Mutational analysis of a nanobody designed against a DUF1993 domain-containing protein

The surface covered by the nanobody comprised helices, loops and a short stretch of strand on a DUF1993 domain-containing protein, and presented both acidic and basic side chains. Binding was never measured, and every structure and outcome described here was computed.

Target sequence: MTISMYGMTVPFFQRMLTNLLAIMDKADAYAAERNFDTGVLVASRLAPDMLPFRSQLQIATDHAKGCVSRLSGQPVPSWADDEITFDELRARLRKTLDLLATIKPEDLEGSDTRPVTLKLRAGDVTLSGEDYVVQRALPNFFFHVTTAYAILRHNGVPVGKSDYLG

Starting binder, a VHH numbered sequentially along its chain: QVQLVESGGGLVQPGGRLRLSCAASGFISRFRSMQWYRQSPGTERELVAAIFIVDGITDYGDSVKGRFTISRDNAKTTVYLEMNSLKPEDTATYYCSAELGEEYYWGRGTQVTVSS

Predicted structure:
Amino acid sequence: MTISMYGMTVPFFQRMLTNLLAIMDKADAYAAERNFDTGVLVASRLAPDMLPFRSQLQIATDHAKGCVSRLSGQPVPSWADDEITFDELRARLRKTLDLLATIKPEDLEGSDTRPVTLKLRAGDVTLSGEDYVVQRALPNFFFHVTTAYAILRHNGVPVGKSDYLG
Amino acid sequence: QVQLVESGGGLVQPGGRLRLSCAASGFISRFRSMQWYRQSPGTERELVAAIFIVDGITDYGDSVKGRFTISRDNAKTTVYLEMNSLKPEDTATYYCSAELGEEYYWGRGTQVTVSS
């Protein structure tokens, strides 16, 4: 059995972002129970030099958006990082899910060998689509989704691995 | 499209000061972060200063801490690098960069020369 470029990207992004929406619902309930504003969670971080929950979500969605756009040969949409509320962040997750829903398996045919060029800090890097997905898109996406989860759990939101996995 | 244009470079004496500007082709609030890098011939680019746009958190290279300050004007299109107590070792081409999504965009650079 061979995993397709579609099969190893879109369904995984969809599942994890959907799970993250459910986790955020639990965070809302937790904040209501404890009488605090979810803005505190938006700005929370695991360490002073790590990015806050807001940025973890924004970056995770950027990797999902960037991955499917590049593999399908489409321009990567430009989204500002200006969300400051839980509701705005949910809207970004749903916007990302809406984009993912437009991608069909045939849109990613042949993308495993097509070159993907990234403008990285050290300069432009060109990878095959397969190498791009395996070496950059998936690791970054899961890193940031996991970190977002961990920030909420660290703050006492009653979530666990079963919520993360869905 | 992202366009970044640096300005404010020039010739200055040791101990002097300069202010570099980086003008973006739109509001900088769309970027996750912006940076100043520098490069001398035969060396790799090195980070000088960085700012995370939404919350203003900054970081600096060890050799410039306490002498250089990065700032931004979120209502405008510009990031600044205030350079004080300049040394000959600060001579380099200074580049502005911006992080949008997963990618870094670069300006063409402005030359700073610190010489008596």

In the starting model, the binder's CDR1 lay against target Ile59, Ala80 and Asp81, its CDR2 met Arg45, Leu51 and Arg54, and its CDR3 reached Asp62, His63, Arg70 and the segment from Lys119 to Arg121. Each variant was made from, and compared with, the baseline, the best design up to that point. All mutations were in the binder.

Variant p.Arg32Phe + p.Tyr104Phe + p.Tyr105Ala had a predicted affinity far below the baseline, and could not be placed reliably on the target. Arg32 in CDR1 had formed salt bridges with target Asp62 and Asp81, which phenylalanine cannot make. In CDR3, Tyr104 had contacted target Leu120 and Arg121, and Tyr105 had rested against Lys119. The lost charge was a plausible cause, although the mutations were not separated.

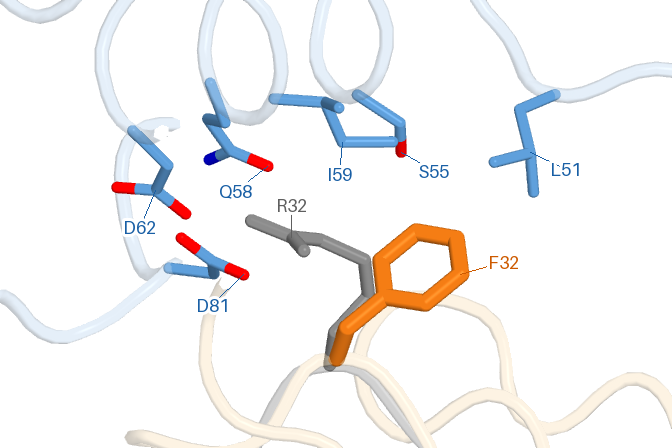
The p.Arg32Phe mutation overlaid on the baseline pose near target Ile59, Asp62 and Asp81, with the old side chain gray, the new one orange and target residues blue. Throughout, dashed lines are the polar contacts of just the one model drawn; the text follows the consensus of the predictions, so the two can differ.

The combination p.Arg32Phe + p.Asp55Glu + p.Glu102Lys was a large regression in predicted binding, and its position on the target was uncertain. Besides removing Arg32, it lengthened the CDR2 acid paired with target Arg45. It also reversed the charge of Glu102 in CDR3, which had hydrogen-bonded to target His63 and formed a salt bridge with Arg70. A lysine there might be repelled by that arginine.

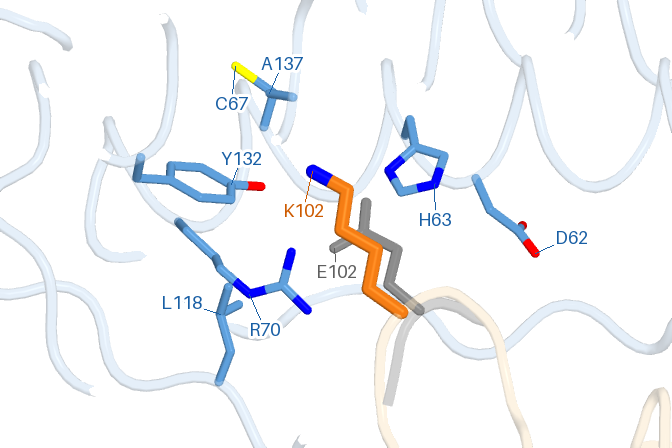
The p.Glu102Lys mutation overlaid on the baseline pose near target Asp62, His63 and Arg70.

It appeared that p.Glu103Asp + p.Tyr104Glu left predicted affinity much lower, with no dependable binding geometry. In CDR3, Glu103 had linked target Arg70 to the backbone of Lys119, a span that aspartate might not cover. Tyr104 lost the ring that had lain against target Leu120 and Arg121. Since an acid could in principle suit that arginine, the contacts did not fully explain the result.

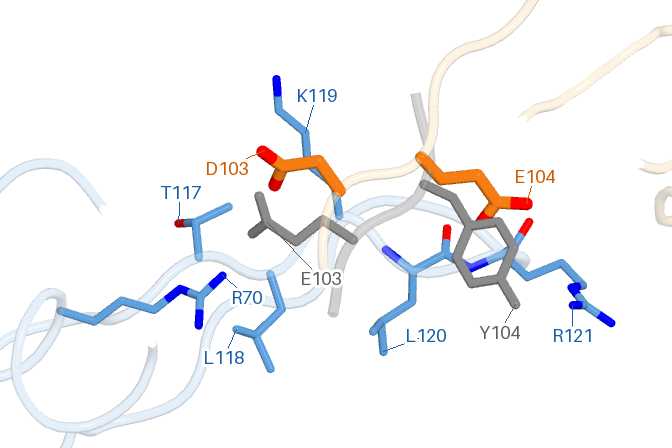
The p.Glu103Asp and p.Tyr104Glu mutations near target Arg70, Lys119 and Arg121.

The binder with p.Arg32Leu + p.Glu103Tyr was expected to bind far less avidly than the baseline, and no convincing complex emerged. Leucine could in principle preserve nonpolar contact with target Ile59, but could not pair with the target's aspartates. Tyrosine likewise removed the charge facing target Arg70, so two separate loops gave up salt bridges together.

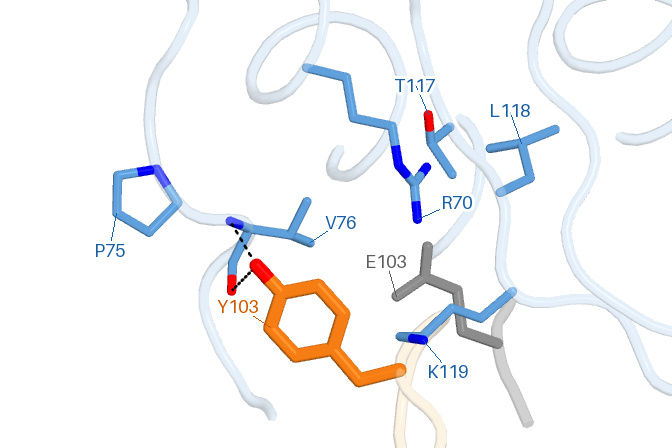
The p.Glu103Tyr mutation near target Arg70 and Lys119.

For p.Arg32His + p.Gly101Arg, computed affinity decreased sharply and the binder's placement was unresolved. Histidine is shorter than arginine and mostly neutral, making it an unlikely substitute opposite target Asp62 and Asp81. Gly101 in CDR3 had only grazed target Asp62. An arginine there offered a replacement charge, but may have been too bulky.

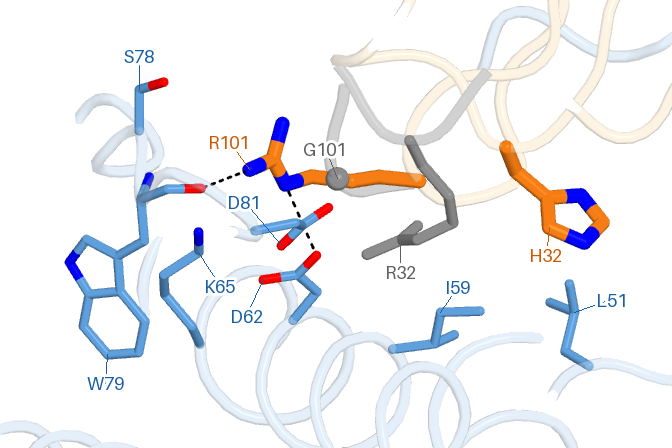
The p.Arg32His and p.Gly101Arg mutations near target Ile59, Asp62 and Asp81.

The pair p.Glu103Asp + p.Tyr104Ala brought essentially no change in predicted binding, and the baseline was retained. Asp103 still touched target Lys119 but lost the bonds to its backbone and to Arg70. Ala104 kept the backbone hydrogen bond with target Lys119 and contact with Arg121, which gained a hydrogen bond from binder Gln35 and a salt bridge from binder Glu99. These gains may have offset the losses, and the tyrosine ring was evidently dispensable here.

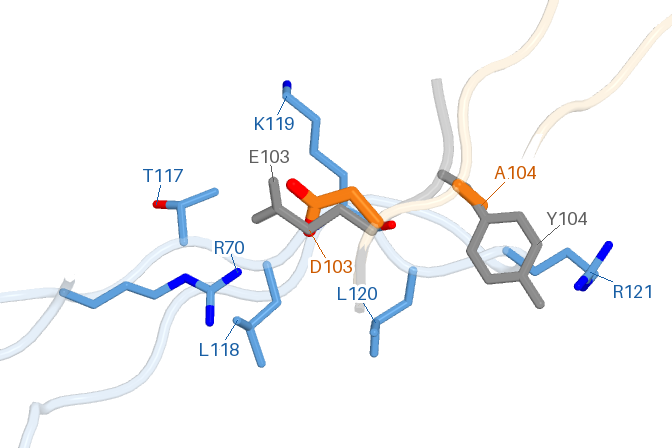
The p.Glu103Asp and p.Tyr104Ala mutations near target Arg70, Lys119 and Arg121.

The model suggested that p.Phe52Glu + p.Ile57Phe + p.Tyr104Glu left affinity much higher, and this variant became the baseline. In CDR2, position 52 exchanged contact with target Leu51 for a salt bridge with Arg45, while Phe57 settled against Arg45 and Pro48, where isoleucine had only brushed the arginine. Glu104 traded the backbone bond to target Lys119 for a salt bridge with Arg121, which binder Glu99 also engaged. Binder Arg32 lost its bridge to target Asp62 but escaped the like charge of Arg92, and binder Glu103 released target Arg70. Better charge pairing around Arg45 and Arg121 probably outweighed the losses, though no single mutation could be credited.

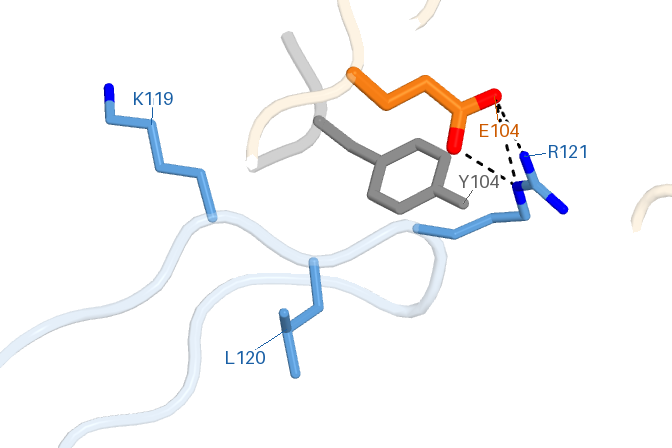
The p.Tyr104Glu mutation near target Lys119, Leu120 and Arg121.

With p.Glu99Ser + p.Glu103Asp, the binder was expected to bind more avidly than the baseline, and both mutations were carried forward. Ser99 in CDR3 replaced a salt bridge to target Arg121 with a hydrogen bond. Glu103 had by now been marginal to target Lys119, and Asp103 made no persistent contact. With binder Glu104 already pairing with Arg121, a neighboring acid may have been redundant, but the contacts did not clearly explain the gain. Notably, Asp103 with Glu104 had fared badly in the starting design, so their effect depended on context.

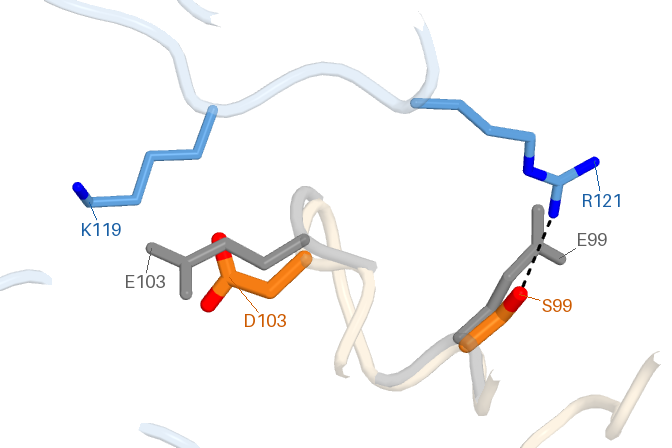
The p.Glu99Ser and p.Glu103Asp mutations near target Lys119 and Arg121.

Variant p.Val54Ala + p.Phe57Ile + p.Glu104Tyr roughly matched the baseline in predicted affinity and was not adopted. The smaller CDR2 side chains only skimmed target Arg54 and Arg45. Tyr104 lay against target Arg121 with a hydrogen bond in place of the salt bridge, and framework Tyr37 of the binder lost contact with that arginine. That two of the three earlier mutations could be reverted pointed indirectly to the remaining one, Glu52, as a contributor to the large gain.

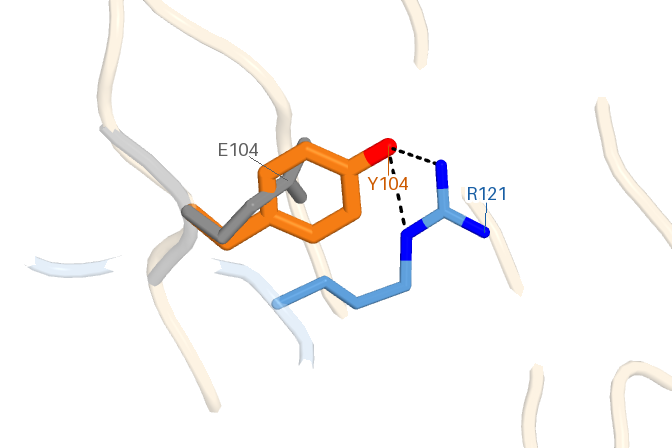
The p.Glu104Tyr mutation beside target Arg121.

The set p.Arg30Gly + p.Phe31Leu + p.Leu100Pro marked a steep computed regression, without a trustworthy pose. Arg30 in CDR1 and Leu100 in CDR3 had both leaned on target Ala80, and the backbone of Arg30 had bonded to that of Asp81, which binder Phe31 scarcely reached. Glycine loosens a backbone and proline constrains it, so both loops may have changed shape while losing contact area.

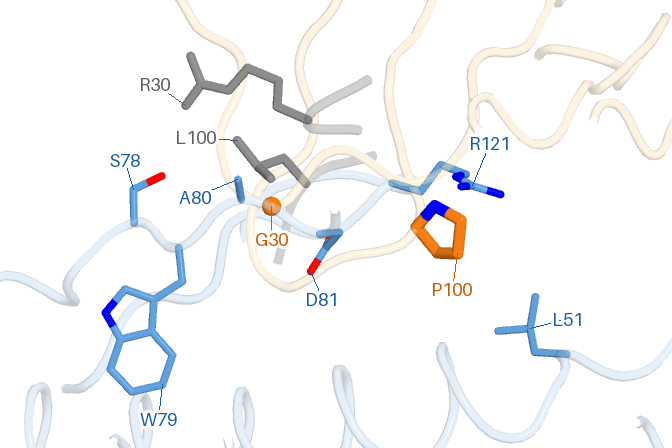
The p.Arg30Gly and p.Leu100Pro mutations overlaid on the baseline pose near target Ala80 and Asp81.

Modelled affinity appeared much lower after p.Ser99Phe + p.Glu102Tyr, and the orientation of the binder was poorly defined. Phenylalanine could not reproduce the hydrogen bond from Ser99 to target Arg121, and tyrosine lacked the charge with which Glu102 had held target Arg70. Two aromatic rings may also have crowded this polar region.

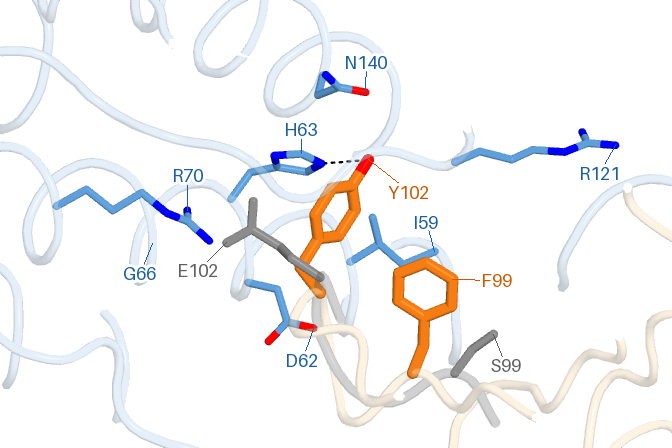
The p.Glu102Tyr and p.Ser99Phe mutations near target His63, Arg70 and Arg121.

The binder carrying p.Ser29Asn + p.Phe57Trp + p.Leu100Asp was predicted to bind far less avidly than the baseline, and could not be positioned with confidence. Ser29 in CDR1 had been peripheral to target Asp81 and Asp82. Tryptophan may have been too large for the site of Phe57 against target Arg45 and Pro48, while Asp100 replaced a nonpolar contact on target Ala80 with a negative charge near an already acidic loop.

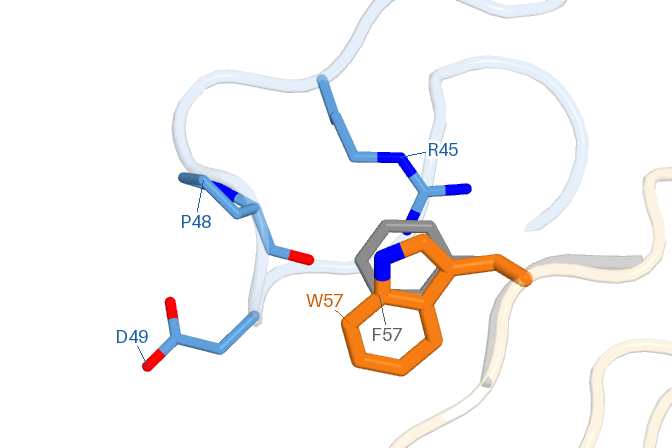
The p.Phe57Trp mutation overlaid on the baseline pose near target Arg45 and Pro48.

Variant p.Arg30Lys + p.Gly101Arg + p.Glu104Gln showed a greatly decreased predicted affinity and no settled binding mode. Lysine preserved the charge of Arg30 beside target Ala80, whereas glutamine removed the charge paired with target Arg121. Gly101 now hydrogen-bonded to target Asp81 through its backbone, a close approach that arginine could disturb. Because uncharged residues had been tolerated at position 104, suspicion fell more on Arg101.

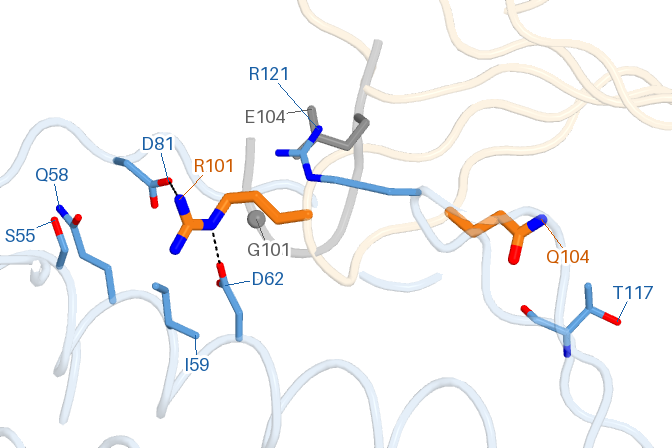
The p.Gly101Arg and p.Glu104Gln mutations near target Asp62, Asp81 and Arg121.

The pair p.Ser29His + p.Arg30Ile was a large predicted regression from the baseline. His29 made no lasting contact, and Ile30 kept the backbone bond to target Asp81 but lay against Asp81 and Asp82 instead of Ala80. Binder Leu100 gained contact with Asp81, while binder Arg32 lost its salt bridge to it. Farther away, binder Tyr37 lost contact with target Arg121, and binder Phe57 with Pro48, suggesting that a change in CDR1 had unsettled the wider interface.

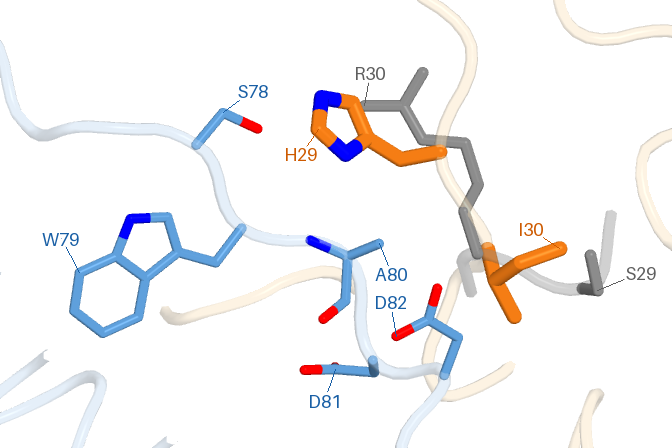
The p.Arg30Ile and p.Ser29His mutations near target Ala80, Asp81 and Asp82.

It seemed that p.Gln35Asp + p.Leu100Lys + p.Glu102Tyr left computed affinity much lower, with the arrangement of the complex in doubt. Gln35 in CDR1 had made only slight contact with target Arg121. Aspartate there, and lysine in place of Leu100 on target Ala80, might have found opposite charges nearby. Any such benefit apparently failed to offset the loss of the leucine's nonpolar contact and of Glu102's bridge to target Arg70.

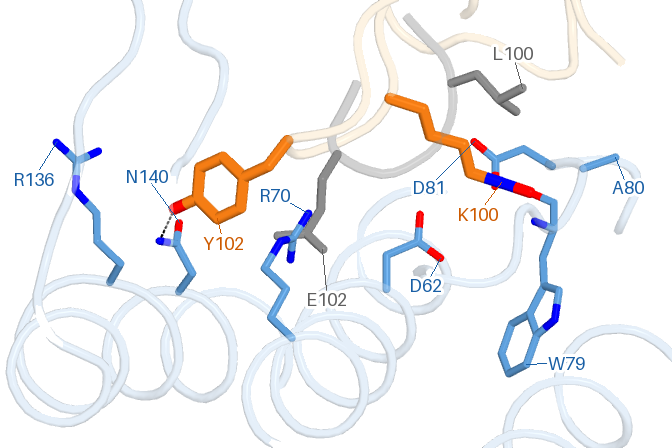
The p.Glu102Tyr and p.Leu100Lys mutations near target Arg70, Ala80 and Asp81.

The binder with p.Ser29Pro + p.Arg32Asn + p.Gln35Arg was expected to bind much less avidly than the baseline, and yielded no credible pose. Asparagine removed the salt bridge from Arg32 to target Asp81 and offered less surface to Ile59. Proline could have distorted CDR1 beside the target's acidic loop, and Arg35 brought a like charge toward target Arg121.

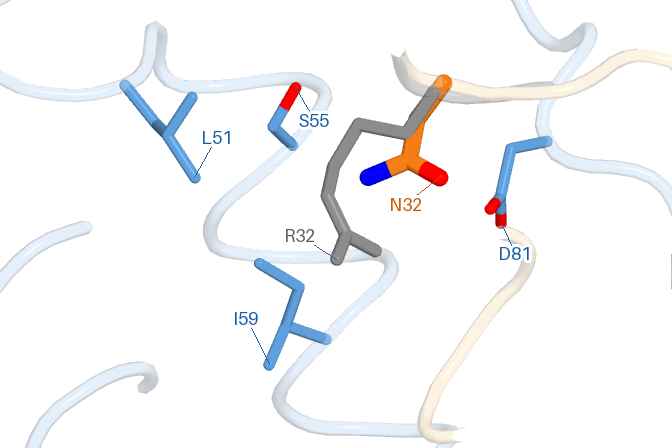
The p.Arg32Asn mutation overlaid on the baseline pose near target Ile59 and Asp81.

The best design overall carried p.Phe52Glu + p.Ile57Phe + p.Glu99Ser + p.Glu103Asp + p.Tyr104Glu. Its predicted binding was far better than that of the starting design, although its interface was modelled with only moderate confidence.

Final binder: QVQLVESGGGLVQPGGRLRLSCAASGFISRFRSMQWYRQSPGTERELVAAIEIVDGFTDYGDSVKGRFTISRDNAKTTVYLEMNSLKPEDTATYYCSASLGEDEYWGRGTQVTVSS

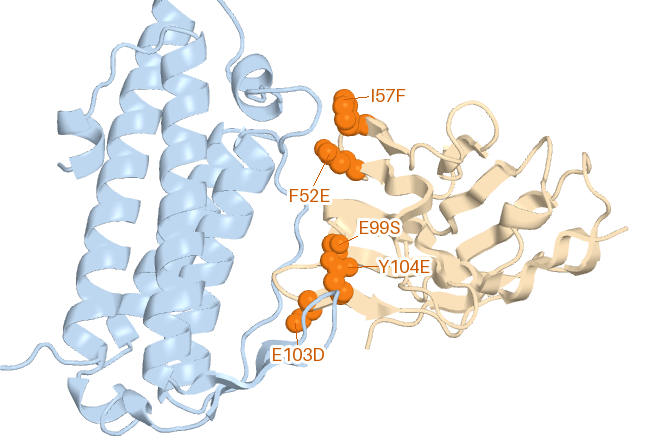
The final complex, with the target pale blue, the binder pale orange and side chains that differ from the start shown as orange spheres.

Taken together, the predictions favored a binder that answered the target's charges locally. Target Arg45 was best met by acids at binder positions 52 and 55, with Phe57 alongside, although isoleucine was tolerated there. Target Arg70 and His63 were served by binder Glu102. Target Arg121 accepted a small hydrogen-bonding residue at binder position 99 and either glutamate or tyrosine at 104, with framework Tyr37 and Trp106 against it. The target's Ala80–Asp81 loop was held by binder Arg30, a positively charged Arg32, a nonpolar Leu100 and the backbone of Gly101.

The predictions disfavored replacing binder Arg30, Arg32, Leu100 or Glu102, or putting arginine at position 101. Every variant that did so fared far worse, but each carried other mutations, so these cautions remained inferences from recurring patterns.